Side-chain substitutions in a minibinder for a PepSY domain-containing protein

A phenylalanine stands near the amino terminus of the target sequence, at one end of a helix rich in isoleucine. The target is a PepSY domain-containing protein from Thermoanaerobacterium, and the sequence shown may be a single domain of it.

Target sequence: MLFLRQIQAISIVIYEGHTVKITSLHFNNIGRPLTVVNAIDSKGNKNIYFINQIHFFNPHLEYVVNSKDGISSEDAISIVNNNKLCDEIWKIELKHETTENPRKELVYWEILTNKYSSYPMIFIDFYTGKYKVIDKNGKVIKSNM

The binder is a helical miniprotein of 64 residues.

Starting design: MKLPKYLKAFEELMEEGADKEDGLEILREVYKAFAEADGEKEMEKAMENFKEKIEELAEKHRRQ

Predicted starting complex, target first:
């Protein structure tokens, strides 16, 4: 099933994104099943595709951003280190969510600091680099947002 | 050259009882081809490679 999900995501990115090169692909199973694909389109744009795979029979493109519009994972790691937000990073993943009332598209780096508990969690806005740190109870314990 | 068509054909072969190790190897090889492809021509070759692997699997399954 793992390779089949990867090929489903590639198919969507090639067909809908006019992709000529895939530079990375990562399936995230923590939280909502998403595959994040970094790719280069036929115009040379470096895009990041968020592929929704919650339902195996209805994989679809959820959202797309241009990588130049936001910060890299390296930038996000630098923000964590410069602000002493955690001792160690266990996982760093790029995520997308759509809010309601009002509807907004959120793109953020999610940083998990402990492989057993995941917490504290760090969220860094993809566009601004502003962050918040959240404990296991959902309390914001540090923020520059 | 429609990738979803070949994914459906692959799924149907697995449901019909085609060899699962052969199927897994095909998916691994196809994934690698797409991951290594650079440019429109190589992407087209990767799609054609997937088609060829599905046809080979179907032929092998028919002989069993």
């Amino acid at each position: 099933m793992l390779f089949l999900r990867q090929i489903q995501a590639i198919s969507i990115v090639i067909y809908e994104g006019h992709t000529v090169k895939i530079t990375s692909l990562h399936f995230n199973n923590i939280g909502r099943p998403l595959t994040v694909v970094n790719a280069i389109d036929s115009k040379g744009n470096k895009n990041i595709y968020f592929i929704n795979q919650i339902h195996f029979f209805n994989p679809h493109l959820e959202y797309v951003v241009n990588s130049k519009d936001g910060i890299s994972s390296e930038d996000a790691i630098s923000i964590v280190n410069n602000n002493k937000l955690c001792d160690e990073i266990w996982k760093i993943e790029l995520k997308h969510e759509t809010t309601e009332n009002p509807r907004k598209e959120l793109v953020y780096w999610e940083i998990l600091t402990n492989k057993y508990s995941s917490y504290p969690m760090i969220f860094i806005d993809f566009y601004t680099g502003k962050y918040k740190v959240i404990d296991k109870n959902g309390k914001v314990i540090k923020s520059n947002m | 050259m429609k990738l979803p068509k070949y994914l459906k054909a692959f799924e149907e072969l697995m449901e019909e009882g085609a060899d699962k190790e052969d199927g897994l190897e095909i998916l691994r090889e196809v994934y690698k081809a797409f991951a290594e492809a650079d440019g429109e021509k190589e992407m087209e070759k990767a799609m054609e490679n997937f088609k060829e692997k599905i046809e080979e699997l179907a032929e092998k399954h028919r002989r069993q």

All structures here are computer models, and every effect on binding is predicted from them, not measured. Each mutant is made from the best design so far, the incumbent, and compared with it. Substitutions are always in the binder.

Tyr31Thr and Phe34Tyr together alter two aromatic residues of the binder's second helix. The starting design has no reliable placement on the target, so its contacts are unknown. The mutant is predicted to bind about as well, and the incumbent stays. Its placement is equally uncertain, and the two substitutions could be individually neutral or could offset each other.

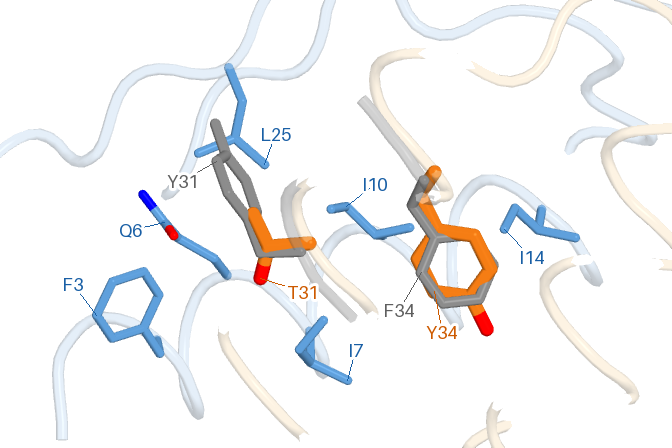
Tyr31Thr and Phe34Tyr, with old side chains in gray, new ones in orange, and target residues including Phe3, Ile7, Ile10 and Ile14 in blue. In every panel, a dashed line is a polar contact in that particular model; the discussion ignores those that don't recur across predictions.

Leu27Trp puts the largest aromatic side chain a turn earlier in the same helix, where the leucine has no assignable partners. The calculation disfavors it. The binder still finds no dependable position, so crowding by the indole ring is only a possible cause.

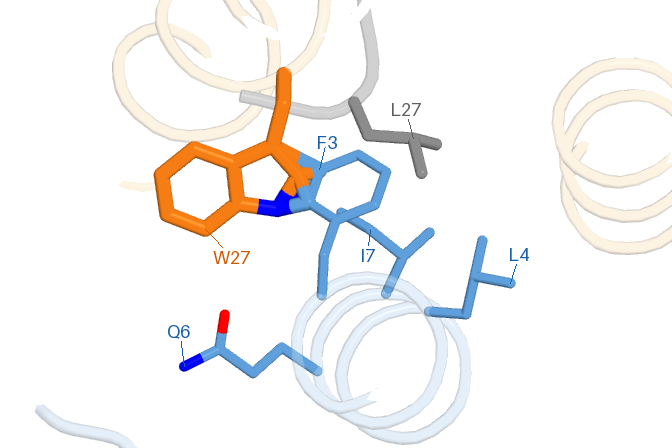
Leu27Trp beside target Phe3, Leu4, Gln6 and Ile7.

Leu3Ser, in the first helix, is combined with Val30Phe, in the second, again with the original contacts unknown. The pair is expected to reduce affinity. One position loses hydrophobic surface while the other gains bulk, and without a trustworthy complex or separate tests neither can be blamed.

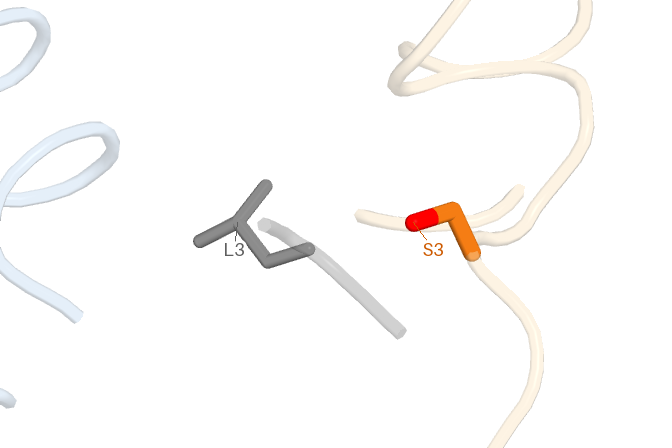
Leu3Ser, with the old binder laid onto the new pose and no target residue close enough to draw.

Ala37Leu and Asp38Tyr enlarge two neighbors in the loop after the second helix, neither with established partners. This mutant comes out behind in the prediction. The loop becomes bulkier and loses a negative charge, but the model is too uncertain to show which matters.

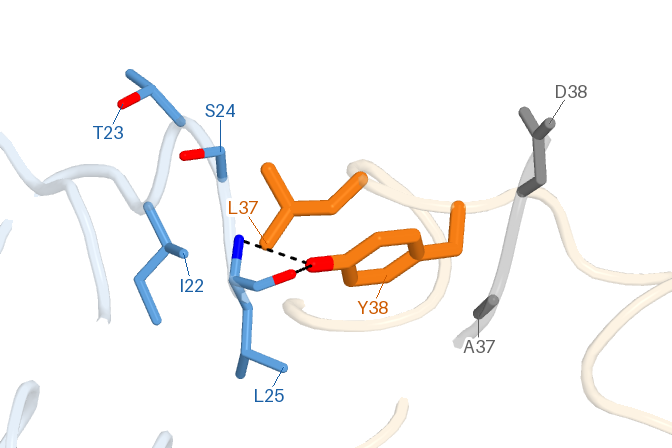
Ala37Leu and Asp38Tyr near target Ile22, Thr23, Ser24 and Leu25, with the old binder laid onto the new pose.

Val30Tyr alone replaces the small branched residue of the second helix, whose contacts remain undefined. The result is a poorer predicted binder, with its position on the target unresolved. Both mutants with a ring here fall behind, which may mean that space is limited, although the earlier one also carries another substitution.

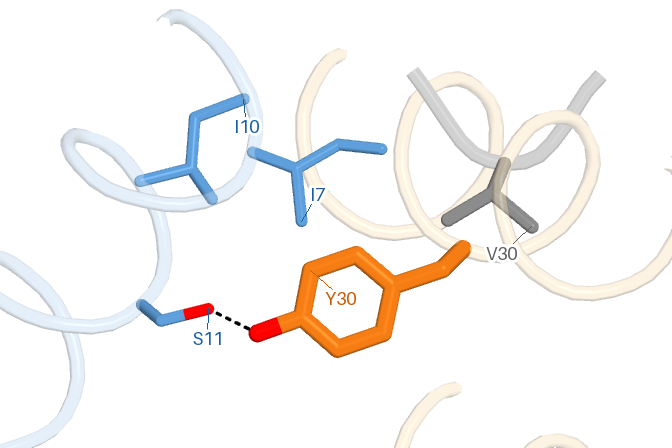
Val30Tyr beside target Ile7, Ile10 and Ser11.

Ala35Leu lengthens a side chain near the end of the second helix, where the alanine has no known partner. The mutant is predicted to bind better and becomes the incumbent. The complex is now well defined, with Leu35 resting against Ile22 in a strand of the target. Leucine probably reaches a hydrophobic surface that a methyl group cannot, helping to fix the binder's orientation.

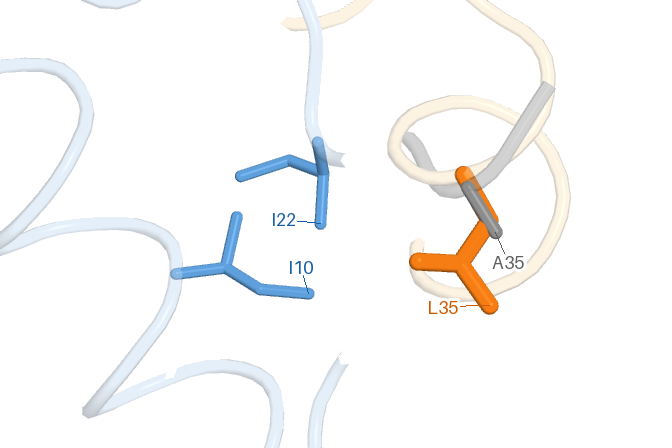
Ala35Leu with target Ile10 and Ile22.

Arg28Gln and Gly39Ser are made on this Leu35 background. Arg28, in the second helix, lies against target Phe3, and Gly39, in the loop, forms a backbone-to-backbone hydrogen bond with target Val20. Predicted binding is worse, and the placement becomes uncertain again. Glutamine may cover the aromatic ring less well, or serine may disturb the loop, but the two effects cannot be separated.

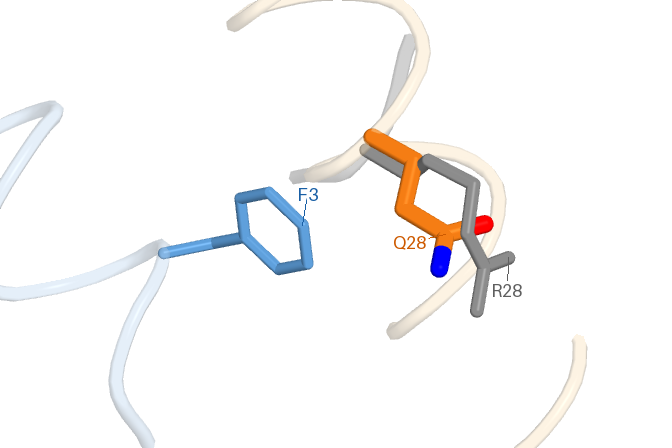
Arg28Gln beside target Phe3.

Leu3Thr shortens a first-helix residue that touches target Ser11. The prediction is essentially unchanged, and leucine is retained. Threonine makes no lasting contact, binder Leu7 leaves target Ile7 and Gln8, and binder Glu11 leaves target Leu4. In exchange, binder Phe10, Met14 and Glu15 meet target Ile7, Leu4 and Phe57, respectively. The first helix appears to trade one arrangement for another of similar worth.

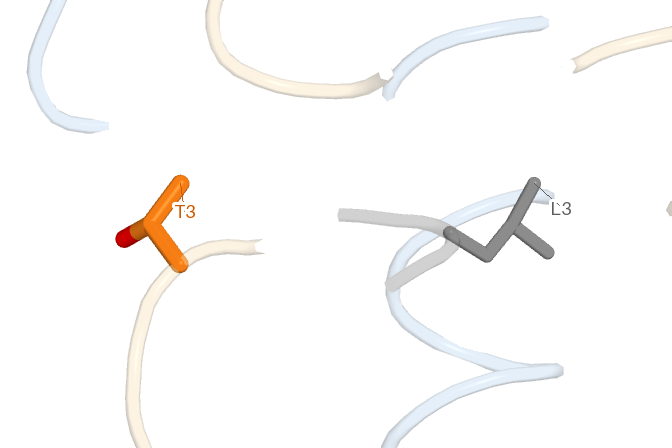
Leu3Thr, with the old binder superimposed on the new pose and no target residue within drawing range.

Phe34Arg replaces a ring that sits against Ile10 and Ile14 of the target helix. It is strongly disfavored by the calculation, and no reliable complex remains. Isoleucines offer a charged group neither a countercharge nor side-chain hydrogen bonds, so arginine probably pays for leaving water while also giving up the ring's packing.

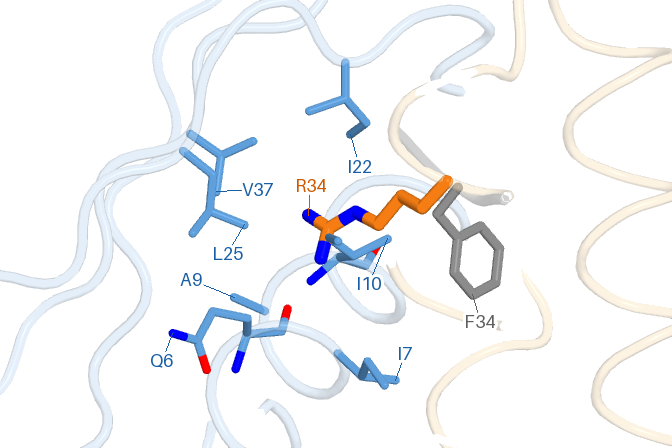
Phe34Arg laid onto the earlier design's pose, among target residues including Ile7, Ile10, Ile22 and Leu25.

Leu27Ala trims a side chain that nestles among target Met1, Phe3, Leu4 and Ile7. The substitution is expected to reduce affinity. Alanine only grazes Phe3 and Ile7, and binder Tyr31 also loses its contact with target Ile7. Since tryptophan is disfavored too, though in the starting design, this hydrophobic cluster seems to suit a side chain of intermediate size.

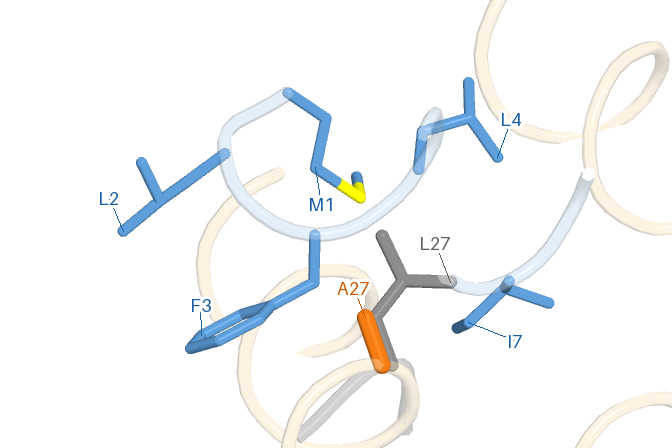
Leu27Ala with target Met1, Leu2, Phe3, Leu4 and Ile7.

Ala37Leu now appears alone, at a loop position that just brushes target Val20 and Lys21. The mutant comes out far behind in the prediction and cannot be placed with confidence. The alanine's slight contacts do not explain so large a loss. An effect on the shape of the loop is possible, and would fit the earlier double mutant as well.

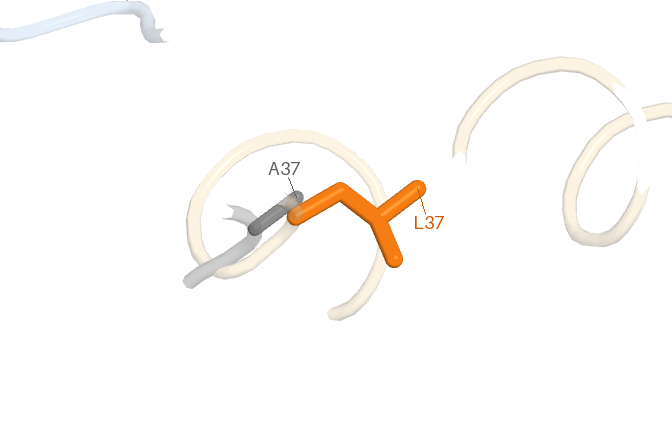
Ala37Leu, with no target residue near enough to be shown.

Gly39Trp adds a large side chain to the loop residue whose backbone bonds to target Val20. Binding is predicted to be much worse, and the defined complex is lost. Glycine permits close approach and backbone angles that other residues adopt with difficulty. A need for either property would fit both this result and the mutant containing Gly39Ser.

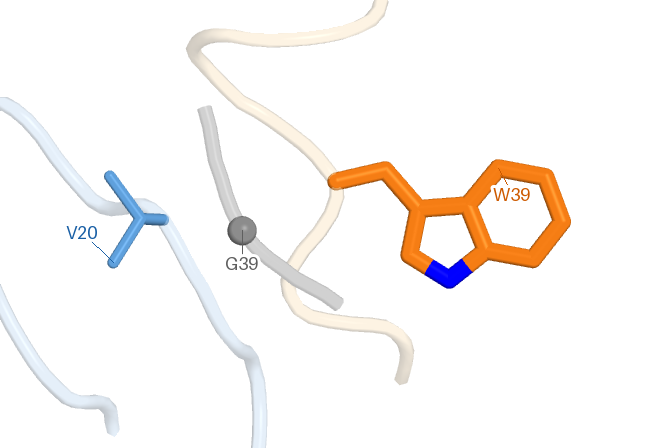
Gly39Trp laid onto the earlier design's pose, beside target Val20.

Leu24Glu and Tyr31Leu both lie in the second helix. Leu24 touches target Phe3, while Tyr31 spans target Phe3, Gln6, Ile7 and Ile10. The calculation favors the pair, and both are carried forward with Leu35. Glu24 only skims target Met1 and Phe3, Leu31 keeps the tyrosine's partners except Ile10, and binder Glu11 loses contact with target Leu4. The contacts alone do not explain the gain. Leucine may fit more easily against the target helix, or glutamate may suit a partly exposed edge, but neither is tested alone.

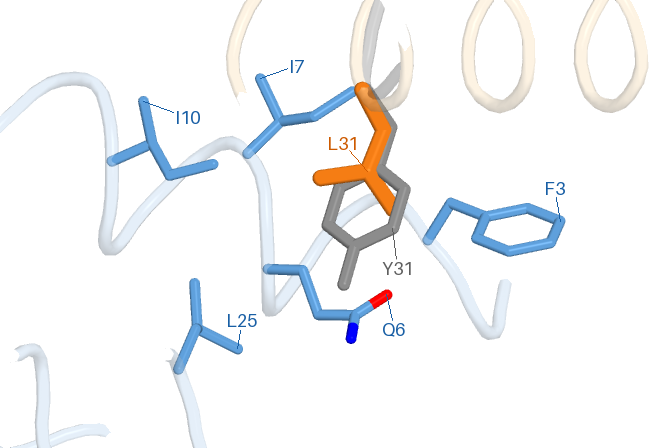
Tyr31Leu with target Phe3, Gln6, Ile7, Ile10 and Leu25.

Gly23Trp alters a position early in the second helix that has no persistent contact with the target. This mutant is a poorer predicted binder. Tryptophan finds no steady partner either, although binder Met14 gains a contact with target Leu4. The interface offers no clear explanation, and the ring may instead disturb the binder's own packing.

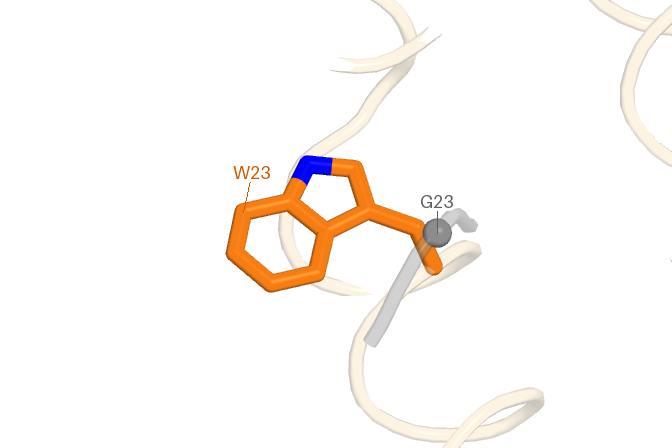
Gly23Trp, with no target residue close enough to appear.

Asp38Leu removes the charge from a loop residue that lies against target Lys21 and forms a salt bridge with it. The substitution is expected to reduce affinity sharply, and the binder no longer has a dependable position. Leucine is roughly the size of aspartate but cannot pair with lysine, so loss of the salt bridge is the likely cause. The disfavored mutant containing Asp38Tyr also lacks this charge.

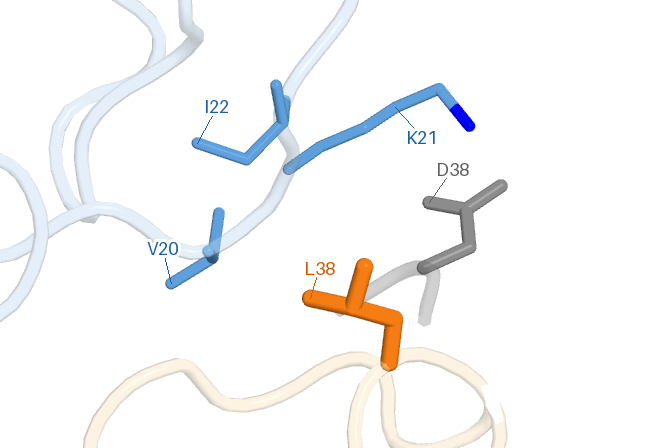
Asp38Leu laid onto the earlier design's pose, with target Val20, Lys21 and Ile22.

Glu24Trp and Leu35Ile change opposite ends of the second helix, where Glu24 lightly touches target Met1 and Phe3 and Leu35 meets target Ile22. The mutant is predicted to bind far worse. Trp24 lies against target Met1 and Ile35 still reaches Ile22, while binder Leu3 loses contact with target Ile14. The bulky ring, or isoleucine's branch close to the backbone, could shift the binder, but the loss cannot be assigned to either.

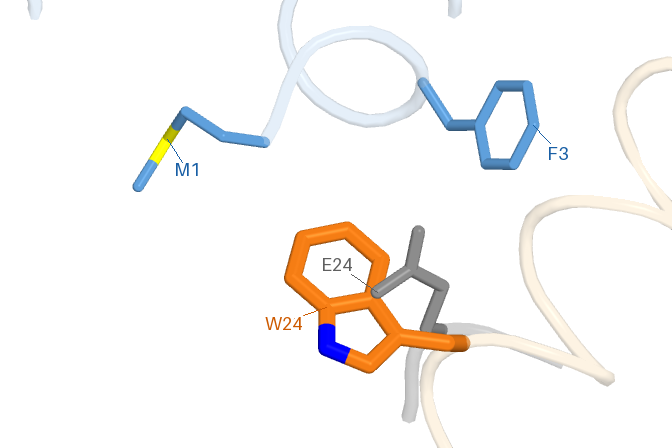
Glu24Trp beside target Met1 and Phe3.

Leu7Ile exchanges one isomer for another in the first helix, where the leucine contacts target Ile7 and Gln8. It comes out far ahead in the prediction and joins the incumbent. The new isoleucine keeps the same partners, and the differences appear nearer the binder's amino terminus. Binder Leu3 leaves target Ile14 for target Tyr15, packing against it and forming a hydrogen bond through the backbone, and binder Pro4 also settles against that tyrosine. Moving the branch point probably adjusts how the helix sits, bringing its tip within reach of the ring.

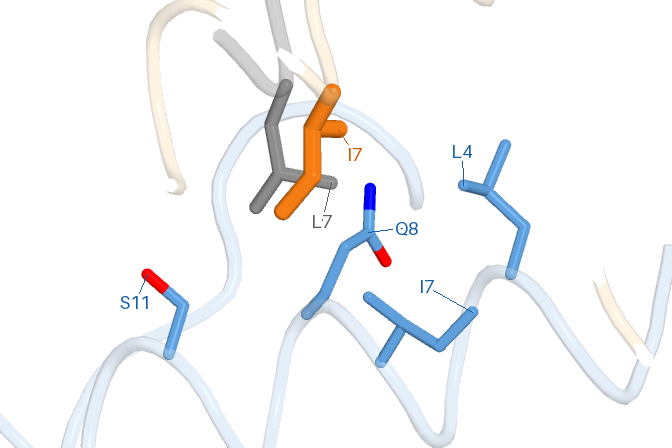
Binder Leu7Ile with target Leu4, Ile7, Gln8 and Ser11.

Leu3Met replaces the leucine that now touches target Ser11 and Tyr15 and hydrogen-bonds to the latter. The calculation disfavors the substitution. Methionine keeps Ser11 but loses both interactions with Tyr15. Elsewhere, binder Phe50 gains a contact with target Ile7, and binder Glu11 loses one with target Leu4. The more flexible chain may hold the helix tip less well against the tyrosine. Threonine's earlier neutrality is compatible with this, because that incumbent's Leu3 does not engage Tyr15.

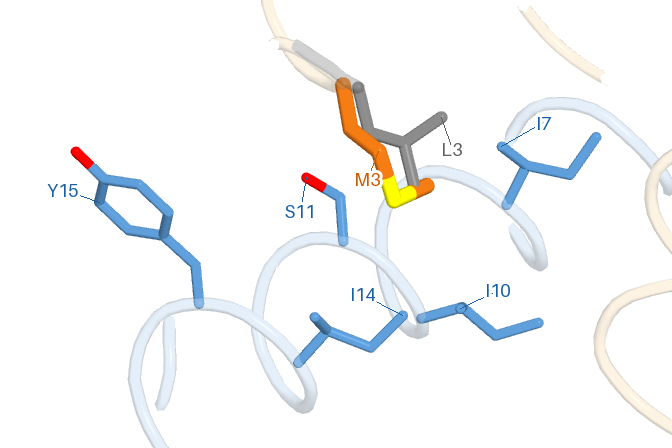
Leu3Met with target Ile7, Ile10, Ser11, Ile14 and Tyr15.

The best design of the series carries Leu7Ile, Leu24Glu, Tyr31Leu and Ala35Leu. It is predicted to bind far better than the starting design, and its interface is modelled with confidence.

Final design: MKLPKYIKAFEELMEEGADKEDGEEILREVLKAFLEADGEKEMEKAMENFKEKIEELAEKHRRQ

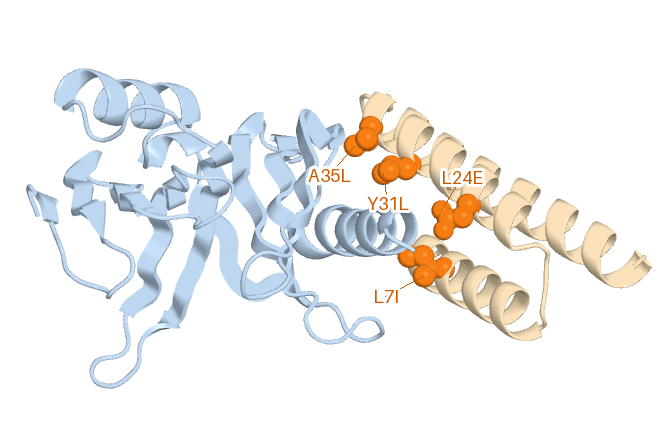
The final complex, with the target in pale blue, the binder in pale orange, and side chains that differ from the start as orange spheres.

The predictions favor a binder that covers the target's hydrophobic helix with closely fitted nonpolar side chains. Binder Leu27, Val30 and Leu31 gather around target Ile7, with the two leucines and Arg28 also covering target Phe3. Position 27 does best with a medium aliphatic residue, and position 34 suits an uncharged ring against target Ile10 and Ile14. Leucine at 35 reaches target Ile22, while binder Met43 and Met47, which are not varied, add packing on target Ile14 and, for Met43, the neighboring strand. On the first helix, the preferred pairing is isoleucine at 7 with leucine at 3, in an arrangement that sets the binder's amino terminus against target Tyr15.

Along the target strand, the predictions favor a compact loop with specific polar contacts: alanine at 37, aspartate at 38 to pair with target Lys21, and glycine at 39 for the backbone bond to target Val20. They weigh heavily against large hydrophobic residues in that loop and against arginine at 34. They also disfavor tryptophan at 23 or 27, alanine at 27 and tyrosine at 30, so added hydrophobic bulk is expected to help only where its size and shape match the target's surface.